The target is an Rrf2 family transcriptional regulator from Eubacteriales. Its binding site is a largely helical surface that combines the start of the chain with helices and a loop farther along.

Target sequence: MRLRLETDYGIRCMLYLAQQTDYAQAGKIAAAMDVPENVIPRVLSRLKKAGLVQARSGVTGGHKLGRPASQITMLDIITCMEDHTMLGRCLDDTAKTPEQSGAIAGMQHYFLELQQVMENSMRSVTVQQLLAEQPA

The starting design is a 94-residue minibinder that meets the target with two helices: MLEKFLKANEDFDAQINHTAKTFASFLKKMEKEIEEAEEDEDDNEEEEKRLLKDLKDGIEFYAEEFKSIYLSYVESLKKIASEYFGGFGLFPNQ

The predicted pose of the binder on its target:
């Protein structure tokens, strides 16, 4: 729960910053997107470490997208805000014995295939696409 | 307004967790069936082939389910963003 909520906050921050033409201070981001002030520093720190946000100090500083919104994917945001991928959670229930039978040893290929499908889906959607103009 | 972002996230998380549990149950079932087929070494080549096909088909089914849940979440985010931003400059006027 707590980790999933921080991902939501991360997405909100990225959507807000993508709408800005200049640096935005953390307090303004938090107020605009209803992110708790005690949480916003940790969220922005994770986004900054991942290169999704850049920071500048001073009265005219704050936070800004680290690269164009068209180059920031949902995969980028989710992976920097989550400890595990969605597939990693699924596999925690299935990876039960260290010896794993010979039949089960072959299943790793299928897990990697599933992981690839999910990661590709997350990679296919950018922040720019989330904010794209209405189709008509 | 911002409750819509939270709601979308909660719905996504609930659907993913539910589907992950169902997928885990499917994998445990397949593991058991494959292990049982392995014990019958002589005539199990066709049965193992069928079970591997069922496993592949099931994984493809769950891959599509997870993708569908994710794309539904994306559509929710797009809708919320459209309602909230409506175009450029919405946040500078807060």
């Amino acid at each position: 729960m707590r980790l999933r909520l921080e991902t939501d906050y991360g997405i909100r921050c990225m959507l807000y910053l993508a709408q800005q033409t200049d640096y935005a201070q953390a307090g303004k981001i938090a107020a605009a997107m209803d992110v708790p002030e005690n949480v916003i520093p940790r969220v922005l720190s994770r986004l900054k470490k991942a290169g999704l946000v850049q920071a500048r100090s001073g009265v005219t500083g704050g936070h800004k997208l680290g690269r164009p919104a068209s180059q920031i994917t949902m995969l980028d945001i989710i992976t920097c805000m989550e400890d595990h991928t969605m597939l990693g959670r699924c596999l925690d229930d299935t990876a039960k014995t260290p010896e794993q039978s010979g039949a089960i040893a072959g299943m790793q290929h299928y897990f990697l295939e599933l992981q690839q499908v999910m990661e590709n889906s997350m990679r296919s959607v950018t922040v720019q696409q989330l904010l794209a103009e209405q189709p008509a | 307004m911002l409750e819509k972002f939270l709601k979308a996230n909660e719905d996504f998380d609930a659907q993913i967790n539910h589907t992950a549990k169902t997928f885990a149950s499917f994998l445990k079932k397949m593991e058991k069936e494959i292990e049982e087929a392995e014990e019958d070494e002589d005539d199990n080549e066709e049965e193992e082939k069928r079970l591997l096909k069922d496993l592949k088909d099931g994984i493809e089914f769950y891959a599509e389910e997870f993708k569908s849940i994710y794309l539904s979440y994306v559509e929710s985010l797009k809708k919320i963003a459209s309602e909230y931003f409506g175009g450029f400059g919405l946040f500078p006027n807060q």

All structures and binding outcomes here are computed predictions, with no experimental measurements behind them. Each variant is built on, and compared with, the best design so far, called the current lead. Mutated positions always belong to the binder, and the residues they contact belong to the target.

## Position 66

What happens with p.Phe66Val, which removes a helix 2 ring lying against target Cys90, Leu114 and Met118?

Predicted binding is stronger, and this variant becomes the current lead. Valine keeps Leu114 and Met118 but leaves Cys90, while binder Phe12 gains Met118. A smaller side chain may let the helices settle more comfortably.

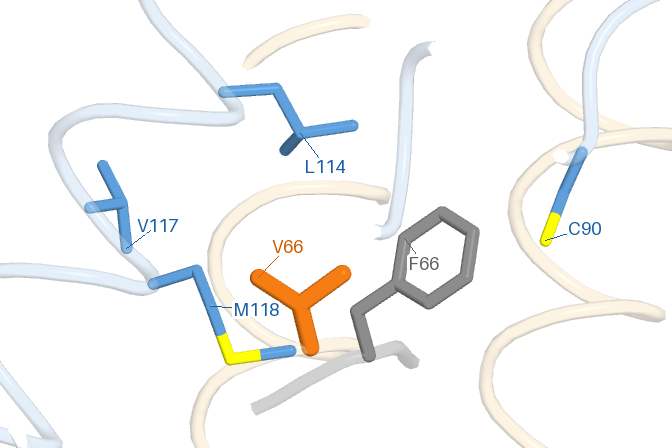
Here p.Phe66Val appears with the old side chain gray, the new one orange, and target Cys90, Leu114, Val117 and Met118 blue. The close-ups each come from a single predicted structure, whose polar contacts are dashed; a bond that most other predictions lack is treated as absent in the text.

## Position 63

Ala63 on helix 2 touches target Val117, so what does p.Ala63Lys do?

The variant is expected to be a stronger binder, and the mutation is kept. Lysine lies along Leu114 and Val117 and forms a salt bridge with Glu113. It probably suits this spot by offering both a nonpolar stem and a positive tip.

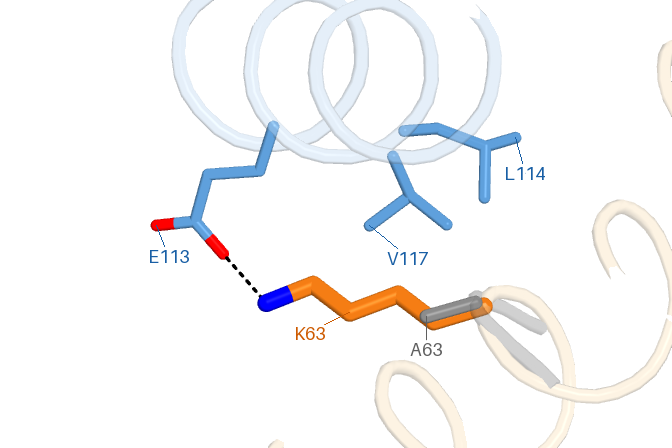
The p.Ala63Lys mutation is shown with target Glu113, Leu114 and Val117.

## Position 74

How does p.Val74Trp fare where helix 2 rests on target Val125?

Predicted binding is far weaker, so valine stays. No reliable bound arrangement emerges, leaving no new contacts to interpret, but tryptophan may simply be too large here.

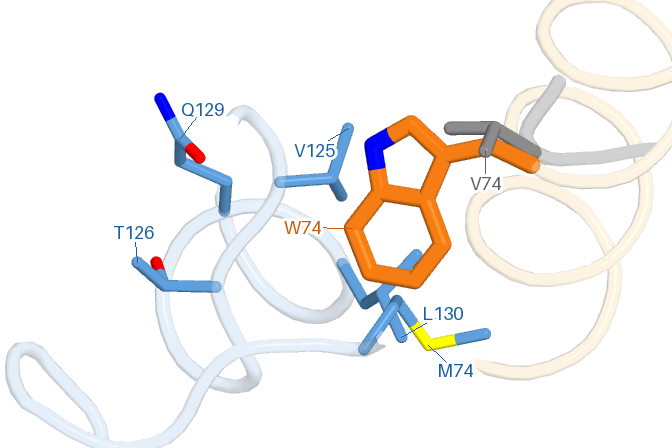
Overlaid on the earlier pose, p.Val74Trp appears with target Met74, Val125 and Leu130.

## Position 85

What follows from p.Phe85Ile, given that this helix 2 ring touches target Leu15, Tyr16, Gln19, Met33 and Leu131?

Predicted binding is about the same, and the current lead stands. Isoleucine only grazes Gln19. The contacts do not explain why losing so much packing matters so little.

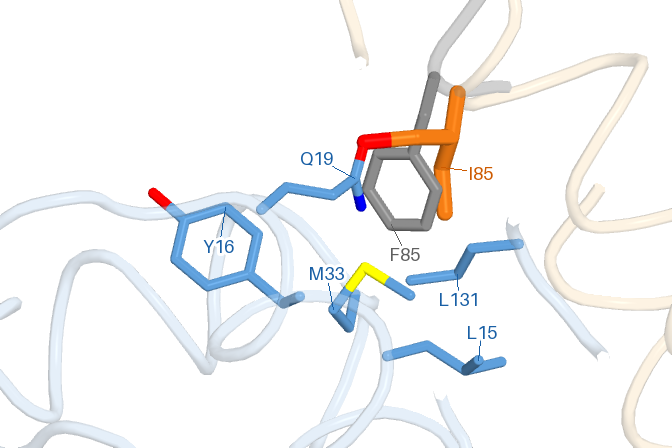
Target Leu15, Tyr16, Gln19, Met33 and Leu131 are drawn around p.Phe85Ile.

## Position 27

Leu27 on helix 1 sits against target Met107, Tyr110 and Phe111; what is the effect of p.Leu27Arg?

This variant is expected to be a much weaker binder and is set aside. Arginine retains only Phe111, and the binder shifts, losing other helix 1 contacts. A charge is probably costly in this nonpolar patch.

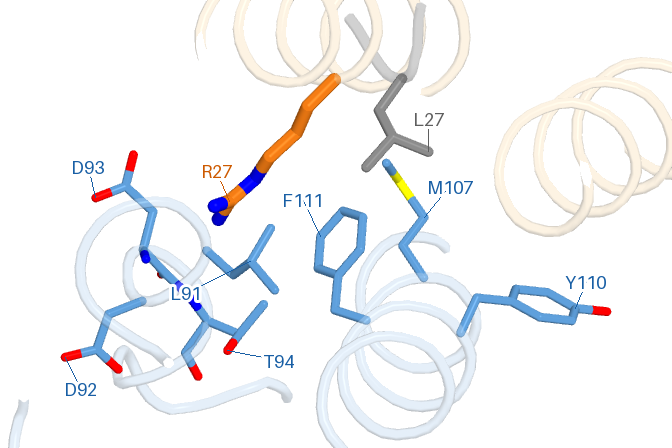
The view of p.Leu27Arg includes target Met107, Tyr110 and Phe111.

## Positions 63 and 67

What if p.Lys63Ala and p.Lys67Glu replace two helix 2 lysines that touch target Val117, the first also contacting Leu114 and pairing with Glu113?

Predicted binding is much weaker, and both lysines stay. Ala63 keeps only Val117, while Glu67 brushes Val117 and Ser121. The lost salt bridge is a plausible contributor, though the two mutations cannot be judged separately.

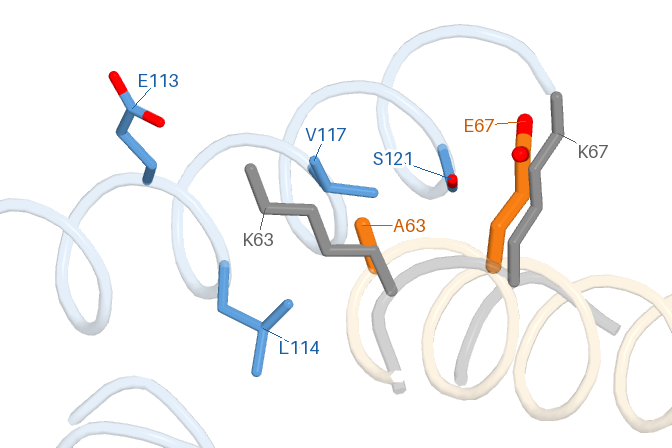
Both p.Lys63Ala and p.Lys67Glu appear with target Glu113, Leu114, Val117 and Ser121.

## Positions 66 and 73

On helix 2, Val66 meets target Leu114, Val117 and Met118, and Tyr73 meets Leu3. What do p.Val66Tyr and p.Tyr73Leu do together?

They give far weaker predicted binding and are dropped. The binder sits differently, with Tyr66 against Met86, Leu87 and Met118, and Leu73 against Leu3 and Ile78. Renewed bulk at 66 may be unwelcome, but either mutation could be responsible.

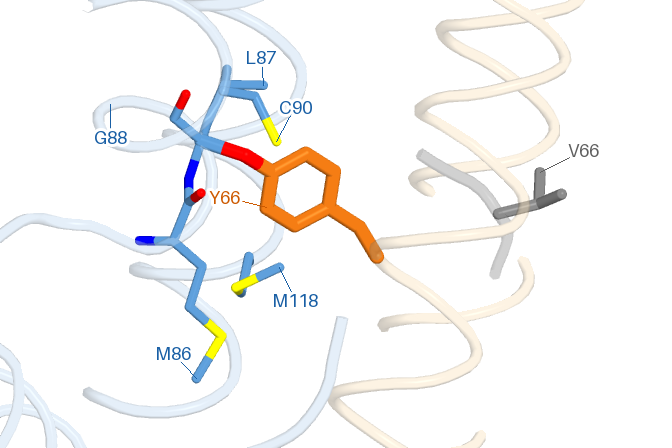
With the old binder overlaid on the new pose, p.Val66Tyr appears beside target Met86, Leu87 and Met118.

## Positions 70 and 78

On helix 2, Tyr70 touches target Met118, Ser121 and Met122, and Lys78 touches Leu130. What comes of p.Tyr70Phe with p.Lys78Arg?

The variant is expected to be a stronger binder and becomes the current lead. Phe70 adds Met74 and Val125 to its contacts, while Arg78 keeps Leu130 and hydrogen-bonds to the backbone of Gln129 and Ala132. Removing a hydroxyl from nonpolar surroundings could help, as could arginine's hydrogen bonds, but neither is isolated here.

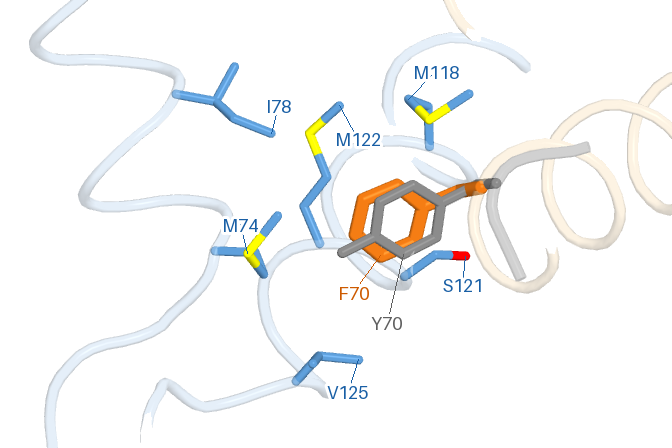
The p.Tyr70Phe mutation is drawn among target Met74, Met118, Ser121, Met122 and Val125.

## Position 63 again

How does p.Lys63Val play out, when the lysine pairs with target Glu113 and lies on Leu114 and Val117?

Predicted binding is far weaker, so lysine is retained. Valine preserves both nonpolar contacts but cannot form the salt bridge, which suggests that the charge pair is much of lysine's value.

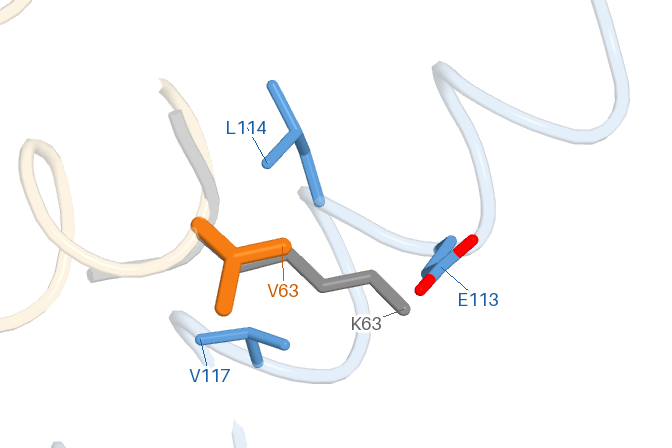
Target Glu113, Leu114 and Val117 accompany p.Lys63Val.

## Positions 27 and 85

Leu27 now contacts target Met107 and Tyr110, while Phe85 contacts Leu15, Gln19, Met33 and Leu131. What results from p.Leu27Glu plus p.Phe85Met?

A weaker binder is expected, and neither mutation is kept. Glu27 loses Tyr110, and Met85 loses Leu131. Since position 85 tolerates isoleucine and 27 fares poorly with arginine, the charge at 27 is the likelier cause, though unproven.

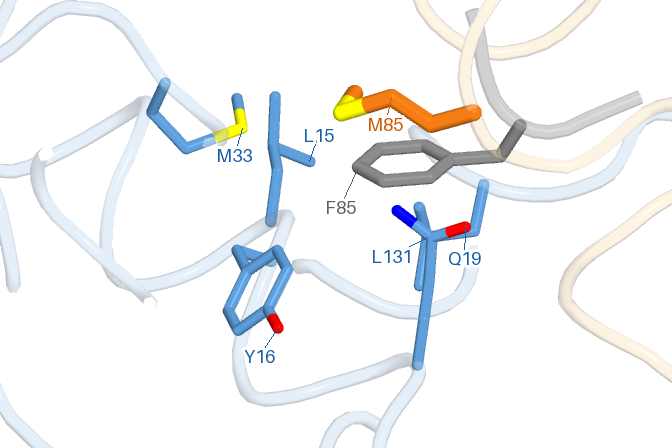
Here p.Phe85Met is shown with target Leu15, Tyr16, Gln19, Met33 and Leu131.

## Position 23

What does p.Phe23Asp do where helix 1 presses a ring against target Tyr110, Phe111 and Leu114?

It makes predicted binding much weaker and is discarded. Aspartate hydrogen-bonds to Tyr110, but its other contacts disappear and the binder shifts. That bond apparently cannot replace broad hydrophobic packing.

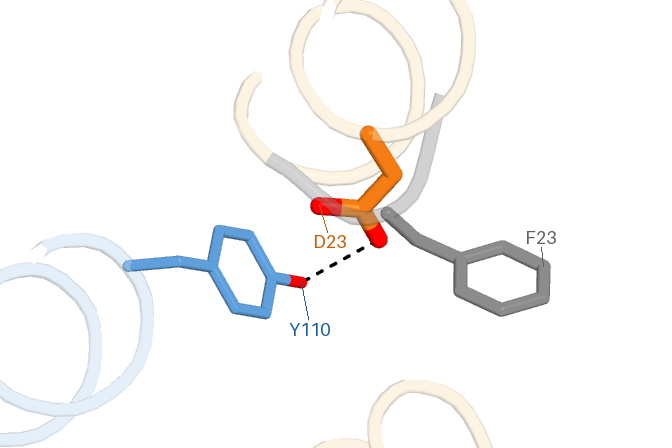
Target Tyr110 is shown with p.Phe23Asp, the old binder superimposed on the new pose.

## Positions 9 and 77

Asn9 on helix 1 touches target Asp8, and Leu77 on helix 2 touches Leu130. How do p.Asn9Gln and p.Leu77Tyr fare?

The variant is expected to be a far weaker binder, leaving the current lead in place. Its position on the target is uncertain. Both side chains grow, so crowding is possible at either site.

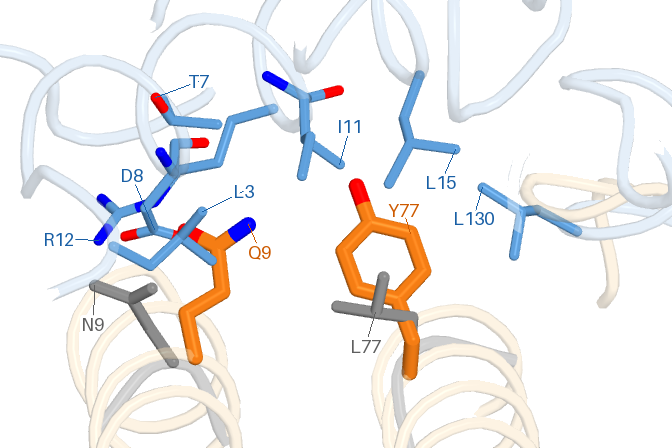
Laid onto the earlier pose, p.Leu77Tyr and p.Asn9Gln appear with target Asp8, Ile11 and Leu130.

## Positions 12 and 78

Phe12 on helix 1 contacts target Leu3 and Met118, while Arg78 engages Leu130 and the backbone of Gln129 and Ala132. What happens with p.Phe12Val and p.Arg78Asn?

Predicted binding is weaker, and the pair is not carried forward. The binder adopts another orientation, with Val12 on Val117 and Asn78 lacking a consistent partner. Shortening either side chain could account for this.

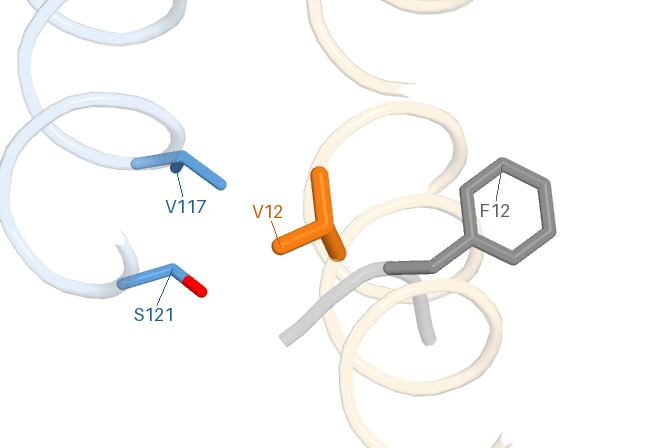
Target Val117 and Ser121 are drawn with p.Phe12Val, the old binder overlaid on the new pose.

## Position 78

What about p.Arg78Glu, which reverses the charge beside target Gln129, Leu130 and Ala132?

A much weaker binder is expected, so arginine stays. The variant cannot be placed with confidence. Glutamate's side chain cannot donate hydrogen bonds as arginine's does, and backbone carbonyls at this target helix end may disfavor a negative charge.

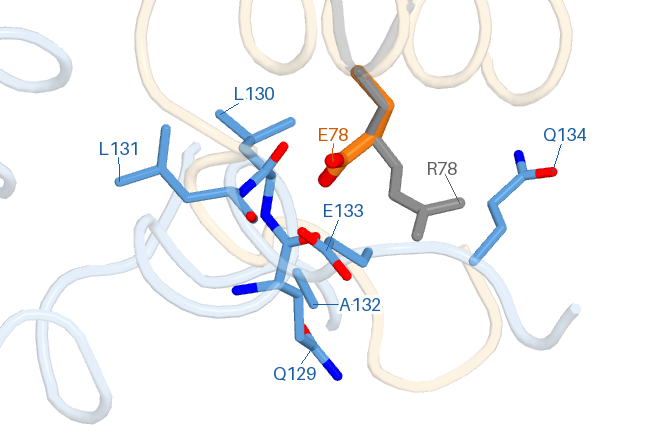
Superimposed on the earlier pose, p.Arg78Glu appears with target Gln129 through Gln134.

## Positions 44 and 68

Neither Asn44 in a loop nor Ser68 on helix 2 consistently touches the target. What do p.Asn44Asp and p.Ser68Arg bring?

Predicted binding is essentially unchanged, and the current lead remains. Neither replacement finds a lasting target partner, which probably explains the tolerance.

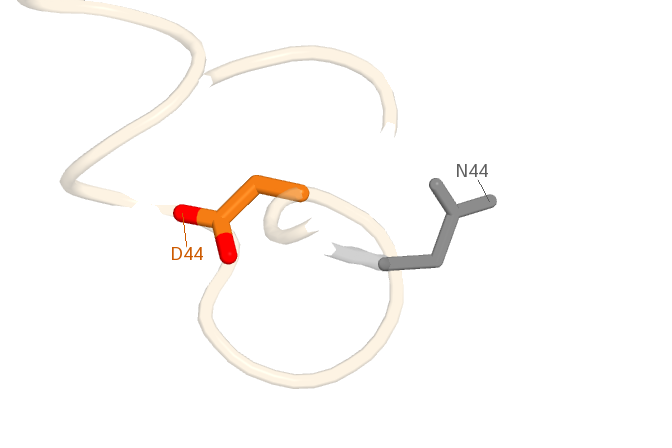
The p.Asn44Asp mutation is shown with no target residue near enough to draw.

## Position 91

What is the effect of p.Phe91Ser, which removes a ring in a binder loop touching target Gln19?

The variant is expected to bind about as well and is not adopted. Serine makes no stable target contact, suggesting that the ring contributes little.

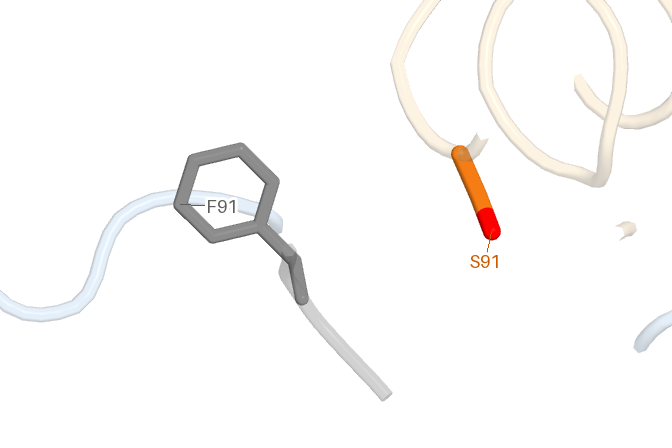
With the old binder laid onto the new pose, p.Phe91Ser has no target residue close enough to show.

## Position 2

Leu2 at the start of helix 1 rests on target Asp34, so how does p.Leu2Glu fare?

Predicted binding hardly changes, and leucine is retained. Glutamate still touches Asp34 despite their like charges. Water may soften the repulsion at this end of the helix.

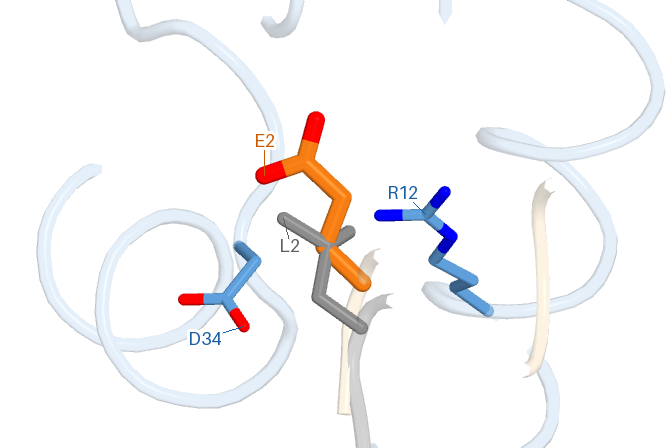
Target Arg12 and Asp34 are drawn beside p.Leu2Glu.

## Position 84

What follows from p.Tyr84Glu, at a helix 2 position with no persistent target contact in the current lead?

Similar binding is predicted, so tyrosine stays. Glutamate likewise has no steady partner, probably leaving little at stake. Binder Glu31 loses a hydrogen bond to the backbone of target Ile104 without evident cost.

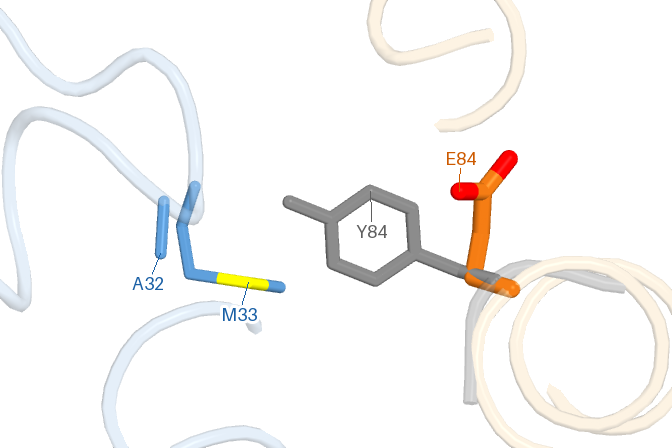
The view of p.Tyr84Glu includes target Ala32 and Met33.

## Position 12

What does p.Phe12Leu do where the helix 1 ring contacts target Leu3 and Met118?

Predicted binding is far weaker, and phenylalanine stays. Leucine touches Val117 instead, and the binder sits differently, as in the variant containing Val12. The ring may help set the orientation, though the contacts do not explain why that double mutation costs less.

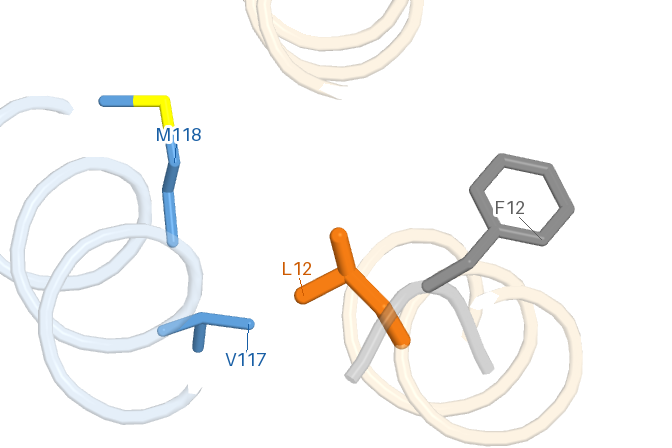
Target Val117 and Met118 appear with p.Phe12Leu, the old binder overlaid on the new pose.

## The resulting design

The overall best design carries p.Ala63Lys, p.Phe66Val, p.Tyr70Phe and p.Lys78Arg, all on helix 2, and is expected to be a much stronger binder than the starting design.

Its sequence is: MLEKFLKANEDFDAQINHTAKTFASFLKKMEKEIEEAEEDEDDNEEEEKRLLKDLKDGIEFYKEEVKSIFLSYVESLRKIASEYFGGFGLFPNQ

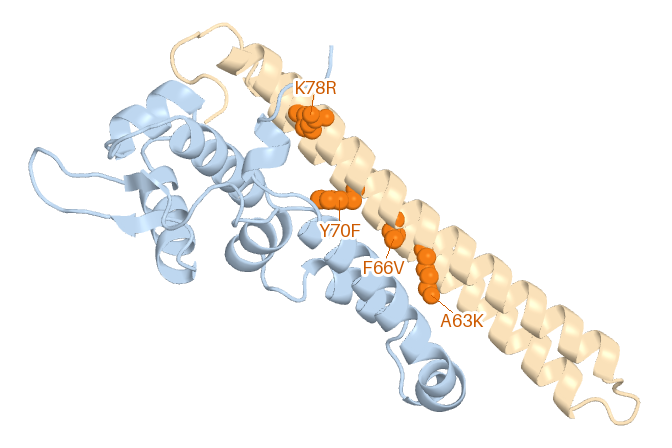
The whole complex shows the target pale blue, the binder pale orange, and side chains that differ from the start as orange spheres.

What does this target want from a binder?

The predictions favor a hydrophobic face spanning both binder helices. On helix 1, that means an aromatic Phe12 against target Leu3 and Met118, with Phe23 and Leu27 covering the patch around target Tyr110. On helix 2, they favor compact valines at 66 and 74, and the best design places Phe70 among target Met74, Met118 and Met122.

Long, positive side chains are favored where they have partners: Lys63 for target Glu113, and Arg78 for the backbone of target Gln129 and Ala132. The predicted gain from Phe70 and Arg78 is established only as a pair. Binder positions 2, 44, 68, 84, 85 and 91 each tolerate a substitution with little predicted effect.

The predictions argue against charges at binder positions 23 and 27, smaller side chains at 12, bulky rings at 66 and 74, loss of the salt bridge at 63, and a negative charge at 78.